Q: The target is a response regulator receiver domain-containing protein from Paracoccaceae, possibly one domain of it: MSRLILIVEDEILVGLDLSEALHEAGFRTRLARDMFSALRIALEDTVDLATMDVNLAHDTDGVETAIRLRQAHDVPSVFVSASLDGKTRERAQASGPVGFLDKPVATQQLVGVVTRYLAQADAAGPRA
The starting binder is an antibody Fv, heavy chain (HC) then light chain (LC): VH: EVQLQQSGAELVKPGASVKISCKASGYTFTDYAMNWVKQSRGKSLEWIGYIRPKDGHANYNQRFKGKATLTVDKSSSTAYIQLNSLTSEDSAVYYCARMNFEDGVRFDYWGQGTSVTVSS VL: DIVMTQTTSSLSASLGDRVTISCRASQDVYKMLNWYQQKPDGTVKLLLYYASSLASGVPSRFSGSGSGTDYSLTISNLEPEDIATYYCQQALVPPFTFGGGTKLEIK
Where do they meet?

A: On a helical face of the target. Met35, Phe36, Leu39, Arg40, Ala42, Leu43 and Glu44 lie on one side, Glu64, Arg68, Ala72 and His73 on the other, with Asp45 and Thr46 in a loop. Leu43 is the hub: HC Tyr50 and Phe101 and LC Pro94 and Phe96 all contact it. LC Tyr30, Met32 and Leu92 cover Phe36. Residues are numbered sequentially along each chain. Structures and binding outcomes here are all computed, and none is an experimental finding.

Q: Take LC M32F in CDR-L1 with LC F96Y in CDR-L3. What is the net effect on binding when the template is altered to give this variant?

A: A large net loss in predicted binding, so the template stays. Met32 packs against target Phe36, and Phe96 against target Leu43. The model finds no reliable pose for the variant, so its new contacts can't be read. One possible factor is the polar hydroxyl that Tyr brings towards greasy Leu43, but the edits came together and neither can be singled out.

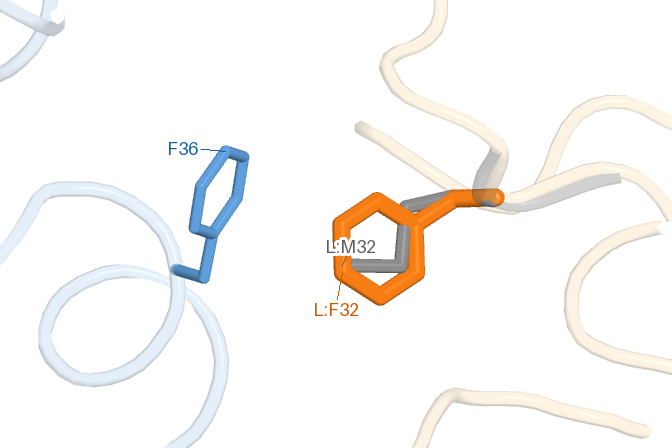
LC M32F beside target Phe36, laid onto the earlier design's pose, with the old side chain gray, the new one orange and the target blue. The close-ups each come from a single predicted structure, whose polar contacts are dashed; only those that persist from model to model count as bonds in the text.

Q: Say we engineer HC R52Y, in CDR-H2, and LC D28W, in CDR-L1, into the binder. Gain, loss, or no real change in binding?

A: No real change is predicted, and the template is kept. Arg52 hydrogen-bonds to the backbone of target Leu43 and to Thr46, and also packs on Glu44 and Asp45. Tyr52 keeps only the Glu44 packing. HC Tyr50 and His57 each gain a hydrogen bond to Leu43's backbone, which probably offsets the loss, although HC Asp55 now sits near like-charged target Asp45. LC residue 28 only grazes target Arg68, before and after.

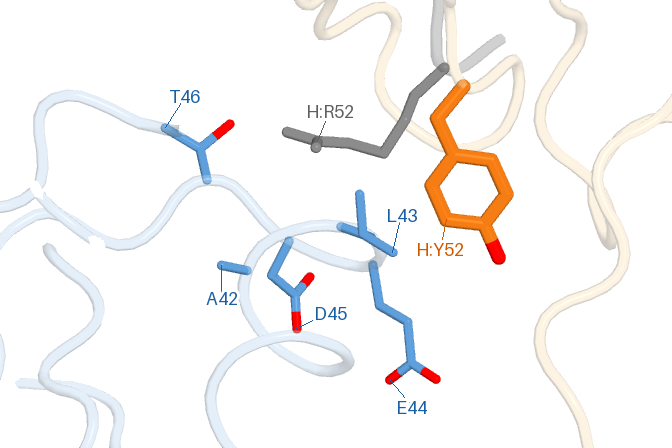
HC R52Y with target Ala42, Leu43, Glu44, Asp45 and Thr46.

Q: Is HC R52S, at that same CDR-H2 position, an upgrade over the template for binding?

A: No, it's a steep predicted downgrade, and Arg52 stays. Ser is polar but short and uncharged, so it probably cannot replace Arg's reach or its charge attraction to target Glu44 and Asp45. No dependable pose emerges, so that remains an inference. The bulkier Tyr was tolerated here, though alongside a second edit.

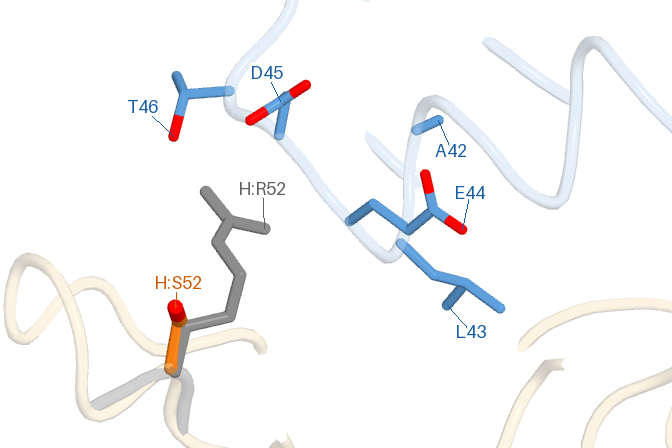
HC R52S with target Ala42, Leu43, Glu44, Asp45 and Thr46, laid onto the earlier design's pose.

Q: Could HC Y50V, also in CDR-H2, cost the binder some of its grip on the target?

A: Yes, the grip is predicted to loosen severely, and the template keeps Tyr50. That Tyr packs on target Leu43. Val is also hydrophobic but much smaller, so it probably covers less of the Leu. The modelled pose is too uncertain to show what Val touches instead.

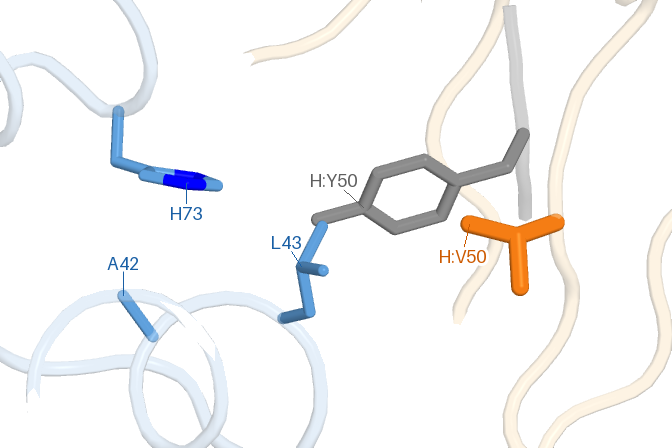
HC Y50V with target Ala42, Leu43 and His73.

Q: True or false: compared with the template, HC F101I in CDR-H3 plus LC F96I in CDR-L3 changes binding very little.

A: False; predicted binding deteriorates sharply, and the template is unchanged. HC Phe101 packs on target Arg40, Leu43 and Glu44, and LC Phe96 on Leu43. Both aromatic rings go at once, which probably thins the cover over Leu43. The pose is unreliable, and the pair doesn't reveal which edit does the damage.

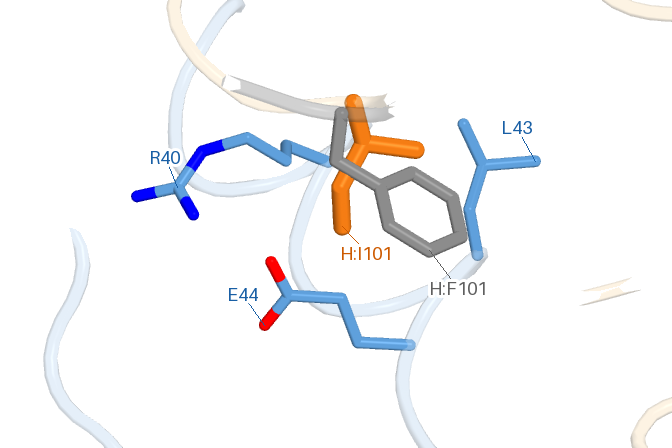
HC F101I with target Arg40, Leu43 and Glu44, laid onto the earlier design's pose.

Q: Now two edits in CDR-L3, LC L92Q and LC P94L. What is their net effect on binding?

A: A large net loss in the predictions, so neither is carried forward. Leu92 packs on target Phe36, Leu39 and Arg68, while Pro94 packs on Leu43, Ala72 and His73. Gln puts a polar group against Phe36 and Leu39, a plausible cause. With no trustworthy pose and two edits, the share due to P94L is unknown.

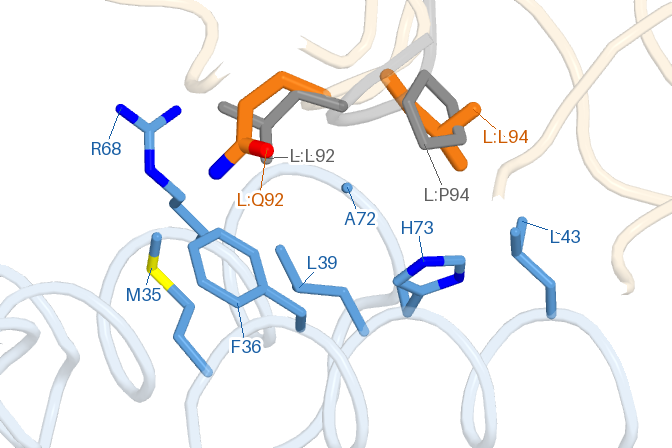
LC L92Q and P94L with target Met35, Phe36, Leu39, Leu43, Arg68, Ala72 and His73, laid onto the earlier design's pose.

Q: Say we engineer HC V105P, in CDR-H3, into the binder. Gain, loss, or no real change?

A: A large predicted loss; Val105 stays. Yet the local contact grows: Val only skims target Leu43, whereas Pro packs on it. Elsewhere, LC Tyr30 loses its hydrogen bond to target Glu64. That missing bond may contribute, but the contacts don't fully explain so large a drop.

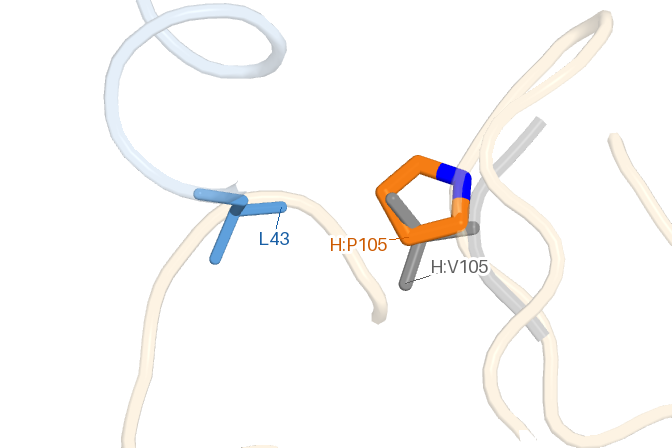
HC V105P with target Leu43.

Q: Is HC F101L, in CDR-H3, an upgrade over the template?

A: Yes, it's a predicted upgrade, and Leu101 joins the template. Phe101 packed on target Arg40, Leu43 and Glu44; Leu101 keeps Leu43 and Glu44 but gives up Arg40. The smaller, flexible aliphatic side chain may simply suit Leu43 better. The contact list alone, being shorter, would not have forecast the gain.

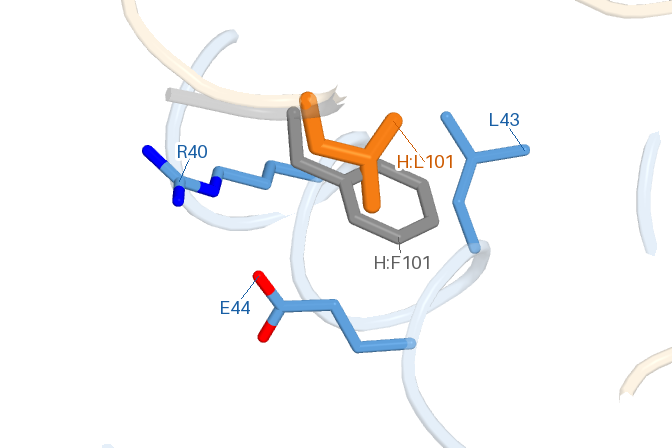
HC F101L with target Arg40, Leu43 and Glu44.

Q: With Leu101 in place, could HC H57F in CDR-H2 plus LC P94I in CDR-L3 cost the binder some of its grip?

A: No, the predicted grip stays about as before, and the template is retained. HC residue 57 brushes target Thr46 either way. LC Ile94 holds Ala72 and His73 but loses Leu43, which HC Val105 now packs against. HC Asn59 loses its hydrogen bond to Ala72's backbone, and LC Leu92 loses Leu39 and Arg68. Val105's new contact may be part of the compensation, though the contacts alone don't account for an even result.

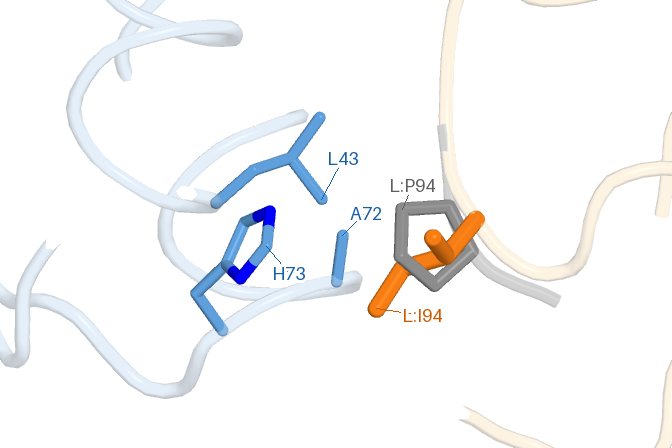
LC P94I with target Leu43, Ala72 and His73.

Q: True or false: LC P94V, on its own, changes binding very little compared with the template.

A: False; predicted binding deteriorates, and Pro94 stays. Val keeps the packing on target Ala72 but loses Leu43 and His73. HC Val105 again picks up Leu43, while LC Leu92 drops Arg68. Val is smaller than Ile, which held on to His73, so lost reach is a reasonable inference.

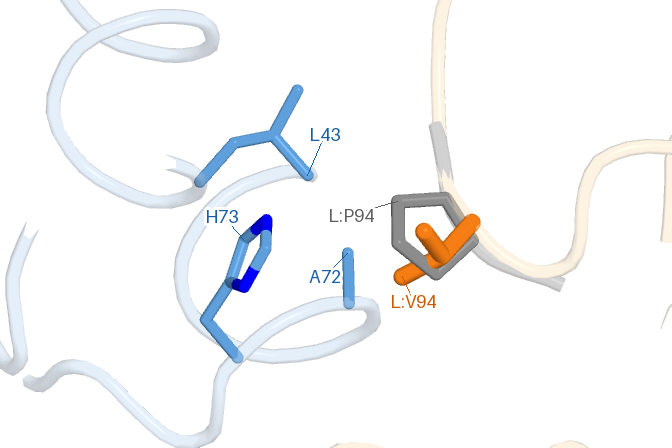
LC P94V with target Leu43, Ala72 and His73.

Q: LC M32F and LC F96Y return, this time on the Leu101 template. What is the net effect on binding?

A: A net loss in predicted binding, plain rather than large, and the template stands. Phe32 still packs on target Phe36, as Met32 did. Tyr96 merely grazes Leu43, where Phe96 packed, and LC Leu92 loses Leu39. The added hydroxyl probably suits greasy Leu43 poorly, though the pair still doesn't isolate F96Y.

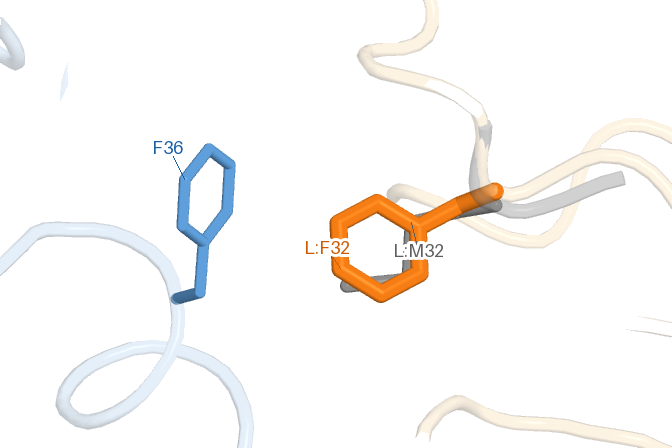
LC M32F with target Phe36, on the template carrying HC Leu101.

Q: Say we engineer LC A55G, in CDR-L2, into the binder. Gain, loss, or no real change?

A: No real change is predicted, so the template keeps Ala55. Neither Ala nor Gly makes a steady contact with the target, and removing one small methyl group away from the interface would be expected to matter little.

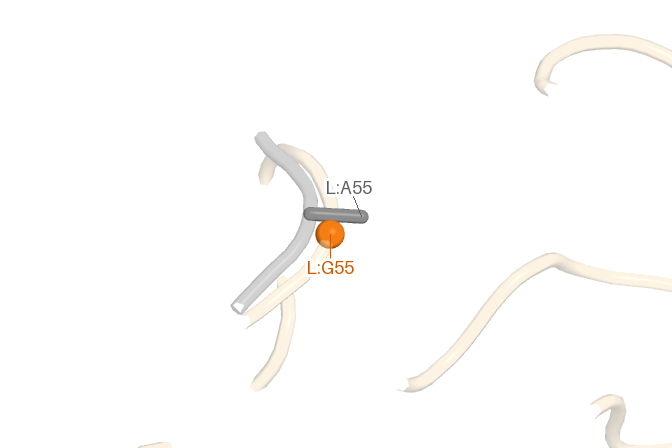
LC A55G, with no target residue close enough to be drawn.

Q: Is HC H57Q in CDR-H2 with LC Q27Y in CDR-L1 an upgrade over the template?

A: No, it's a predicted sideways move, and neither edit is adopted. HC Gln57 brushes target Thr46 just as His57 did. LC Gln27 hydrogen-bonds to Arg68; Tyr27 instead hydrogen-bonds to Glu64 and packs on both Glu64 and Arg68. Meanwhile LC Leu92 loses its packing on Arg68. These gains and losses plausibly cancel.

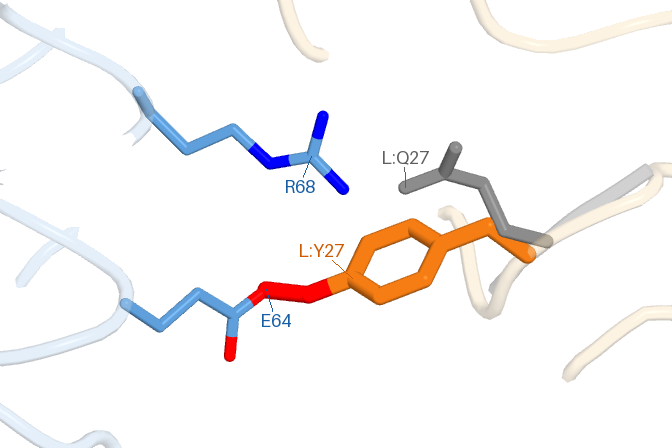
LC Q27Y with target Glu64 and Arg68.

Q: Could HC A33I in CDR-H1 plus LC M32R in CDR-L1 cost the binder some of its grip on the target?

A: No, the predicted grip tightens, and both edits enter the template. HC Ala33 had no steady target contact, whereas Ile33 packs on Leu43, adding greasy surface at the hub. LC Arg32 packs on target Phe36, as Met32 did; a positive charge can sit favorably against an aromatic ring. The credit belongs to the pair, since neither edit was tried alone.

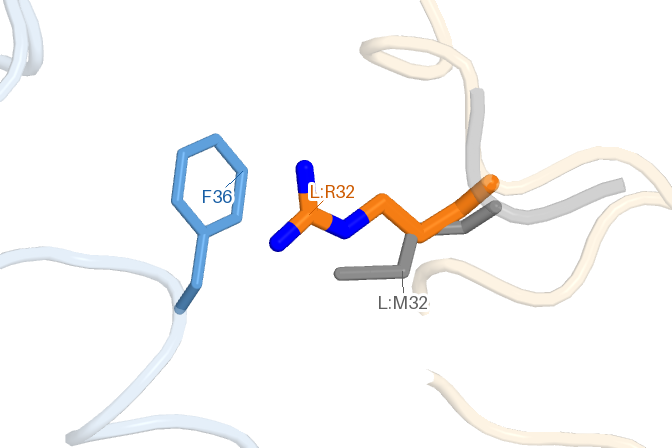
LC M32R with target Phe36.

Q: True or false: HC Y50R in CDR-H2 plus LC L92W in CDR-L3 changes binding very little compared with this newest template.

A: False; predicted binding deteriorates greatly, and the template holds. HC Tyr50 packs on target Leu43, and LC Leu92 on Phe36, Leu39 and Arg68. Arg places a charge where greasy Leu43 was covered, and Trp is far bulkier than Leu, so either could plausibly hurt. The model offers no clear pose, and the two effects can't be separated.

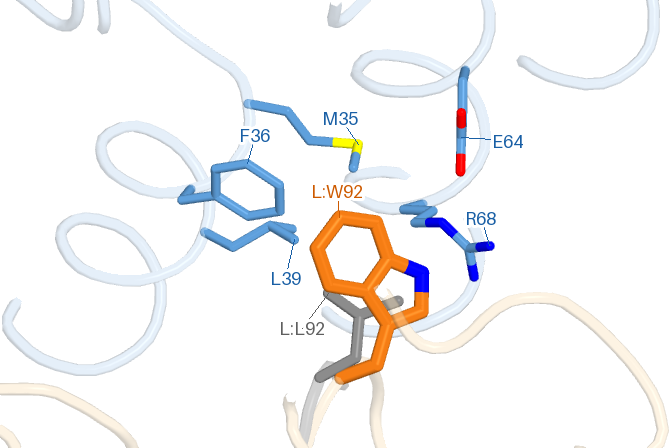
LC L92W with target Met35, Phe36, Leu39, Glu64 and Arg68, laid onto the earlier design's pose.

Q: Which design finishes best?

A: The template carrying HC A33I, HC F101L and LC M32R, predicted to bind far better than the starting binder, with a confidently modelled interface: VH: EVQLQQSGAELVKPGASVKISCKASGYTFTDYIMNWVKQSRGKSLEWIGYIRPKDGHANYNQRFKGKATLTVDKSSSTAYIQLNSLTSEDSAVYYCARMNLEDGVRFDYWGQGTSVTVSS VL: DIVMTQTTSSLSASLGDRVTISCRASQDVYKRLNWYQQKPDGTVKLLLYYASSLASGVPSRFSGSGSGTDYSLTISNLEPEDIATYYCQQALVPPFTFGGGTKLEIK

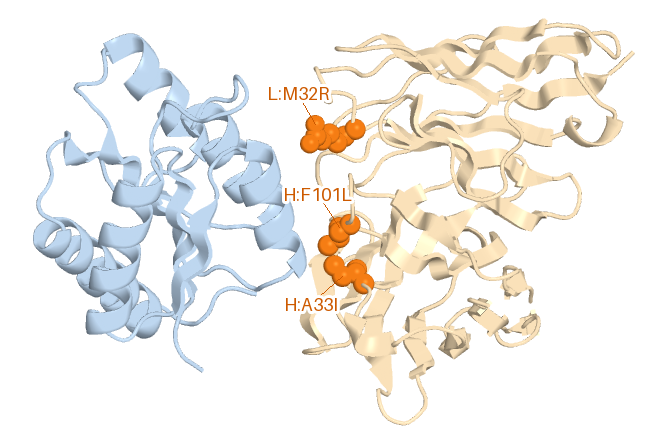
The whole final complex, with the target pale blue, the binder pale orange and the side chains that differ from the start as orange spheres.

Q: So what does this target want from a binder?

A: Above all, the predictions favor greasy cover over target Leu43. HC Tyr50 looks important: Val alone was heavily penalized, and Arg failed in a pair. At HC 101, Leu is favored over Phe, while Ile was tried only in a losing pair. HC Ile33 adds cover, but shares its credit with LC Arg32, which sits on Phe36.

At LC 94, keep Pro: Val alone lowers predicted binding, Ile came out even alongside another edit, and Leu appeared only in a losing pair. LC Leu92 and Phe96 are best left greasy and unchanged, with some doubt, because every replacement there came in a losing pair.

Near acidic Glu44 and Asp45, HC 52 wants a long or large side chain that can reach them. Arg fits, Tyr was tolerated in a pair, and Ser should be avoided. Keep Pro out of HC 105, even though it touches Leu43.

HC Asn59, bonding to Ala72's backbone, and LC Tyr30, bonding to Glu64, also support the final model, but neither was varied. LC 27 accepts Gln or Tyr, and HC 57 and LC 55 seem to matter little. More contacts do not always mean stronger predicted binding: F101L gained with fewer, and V105P lost despite a new one.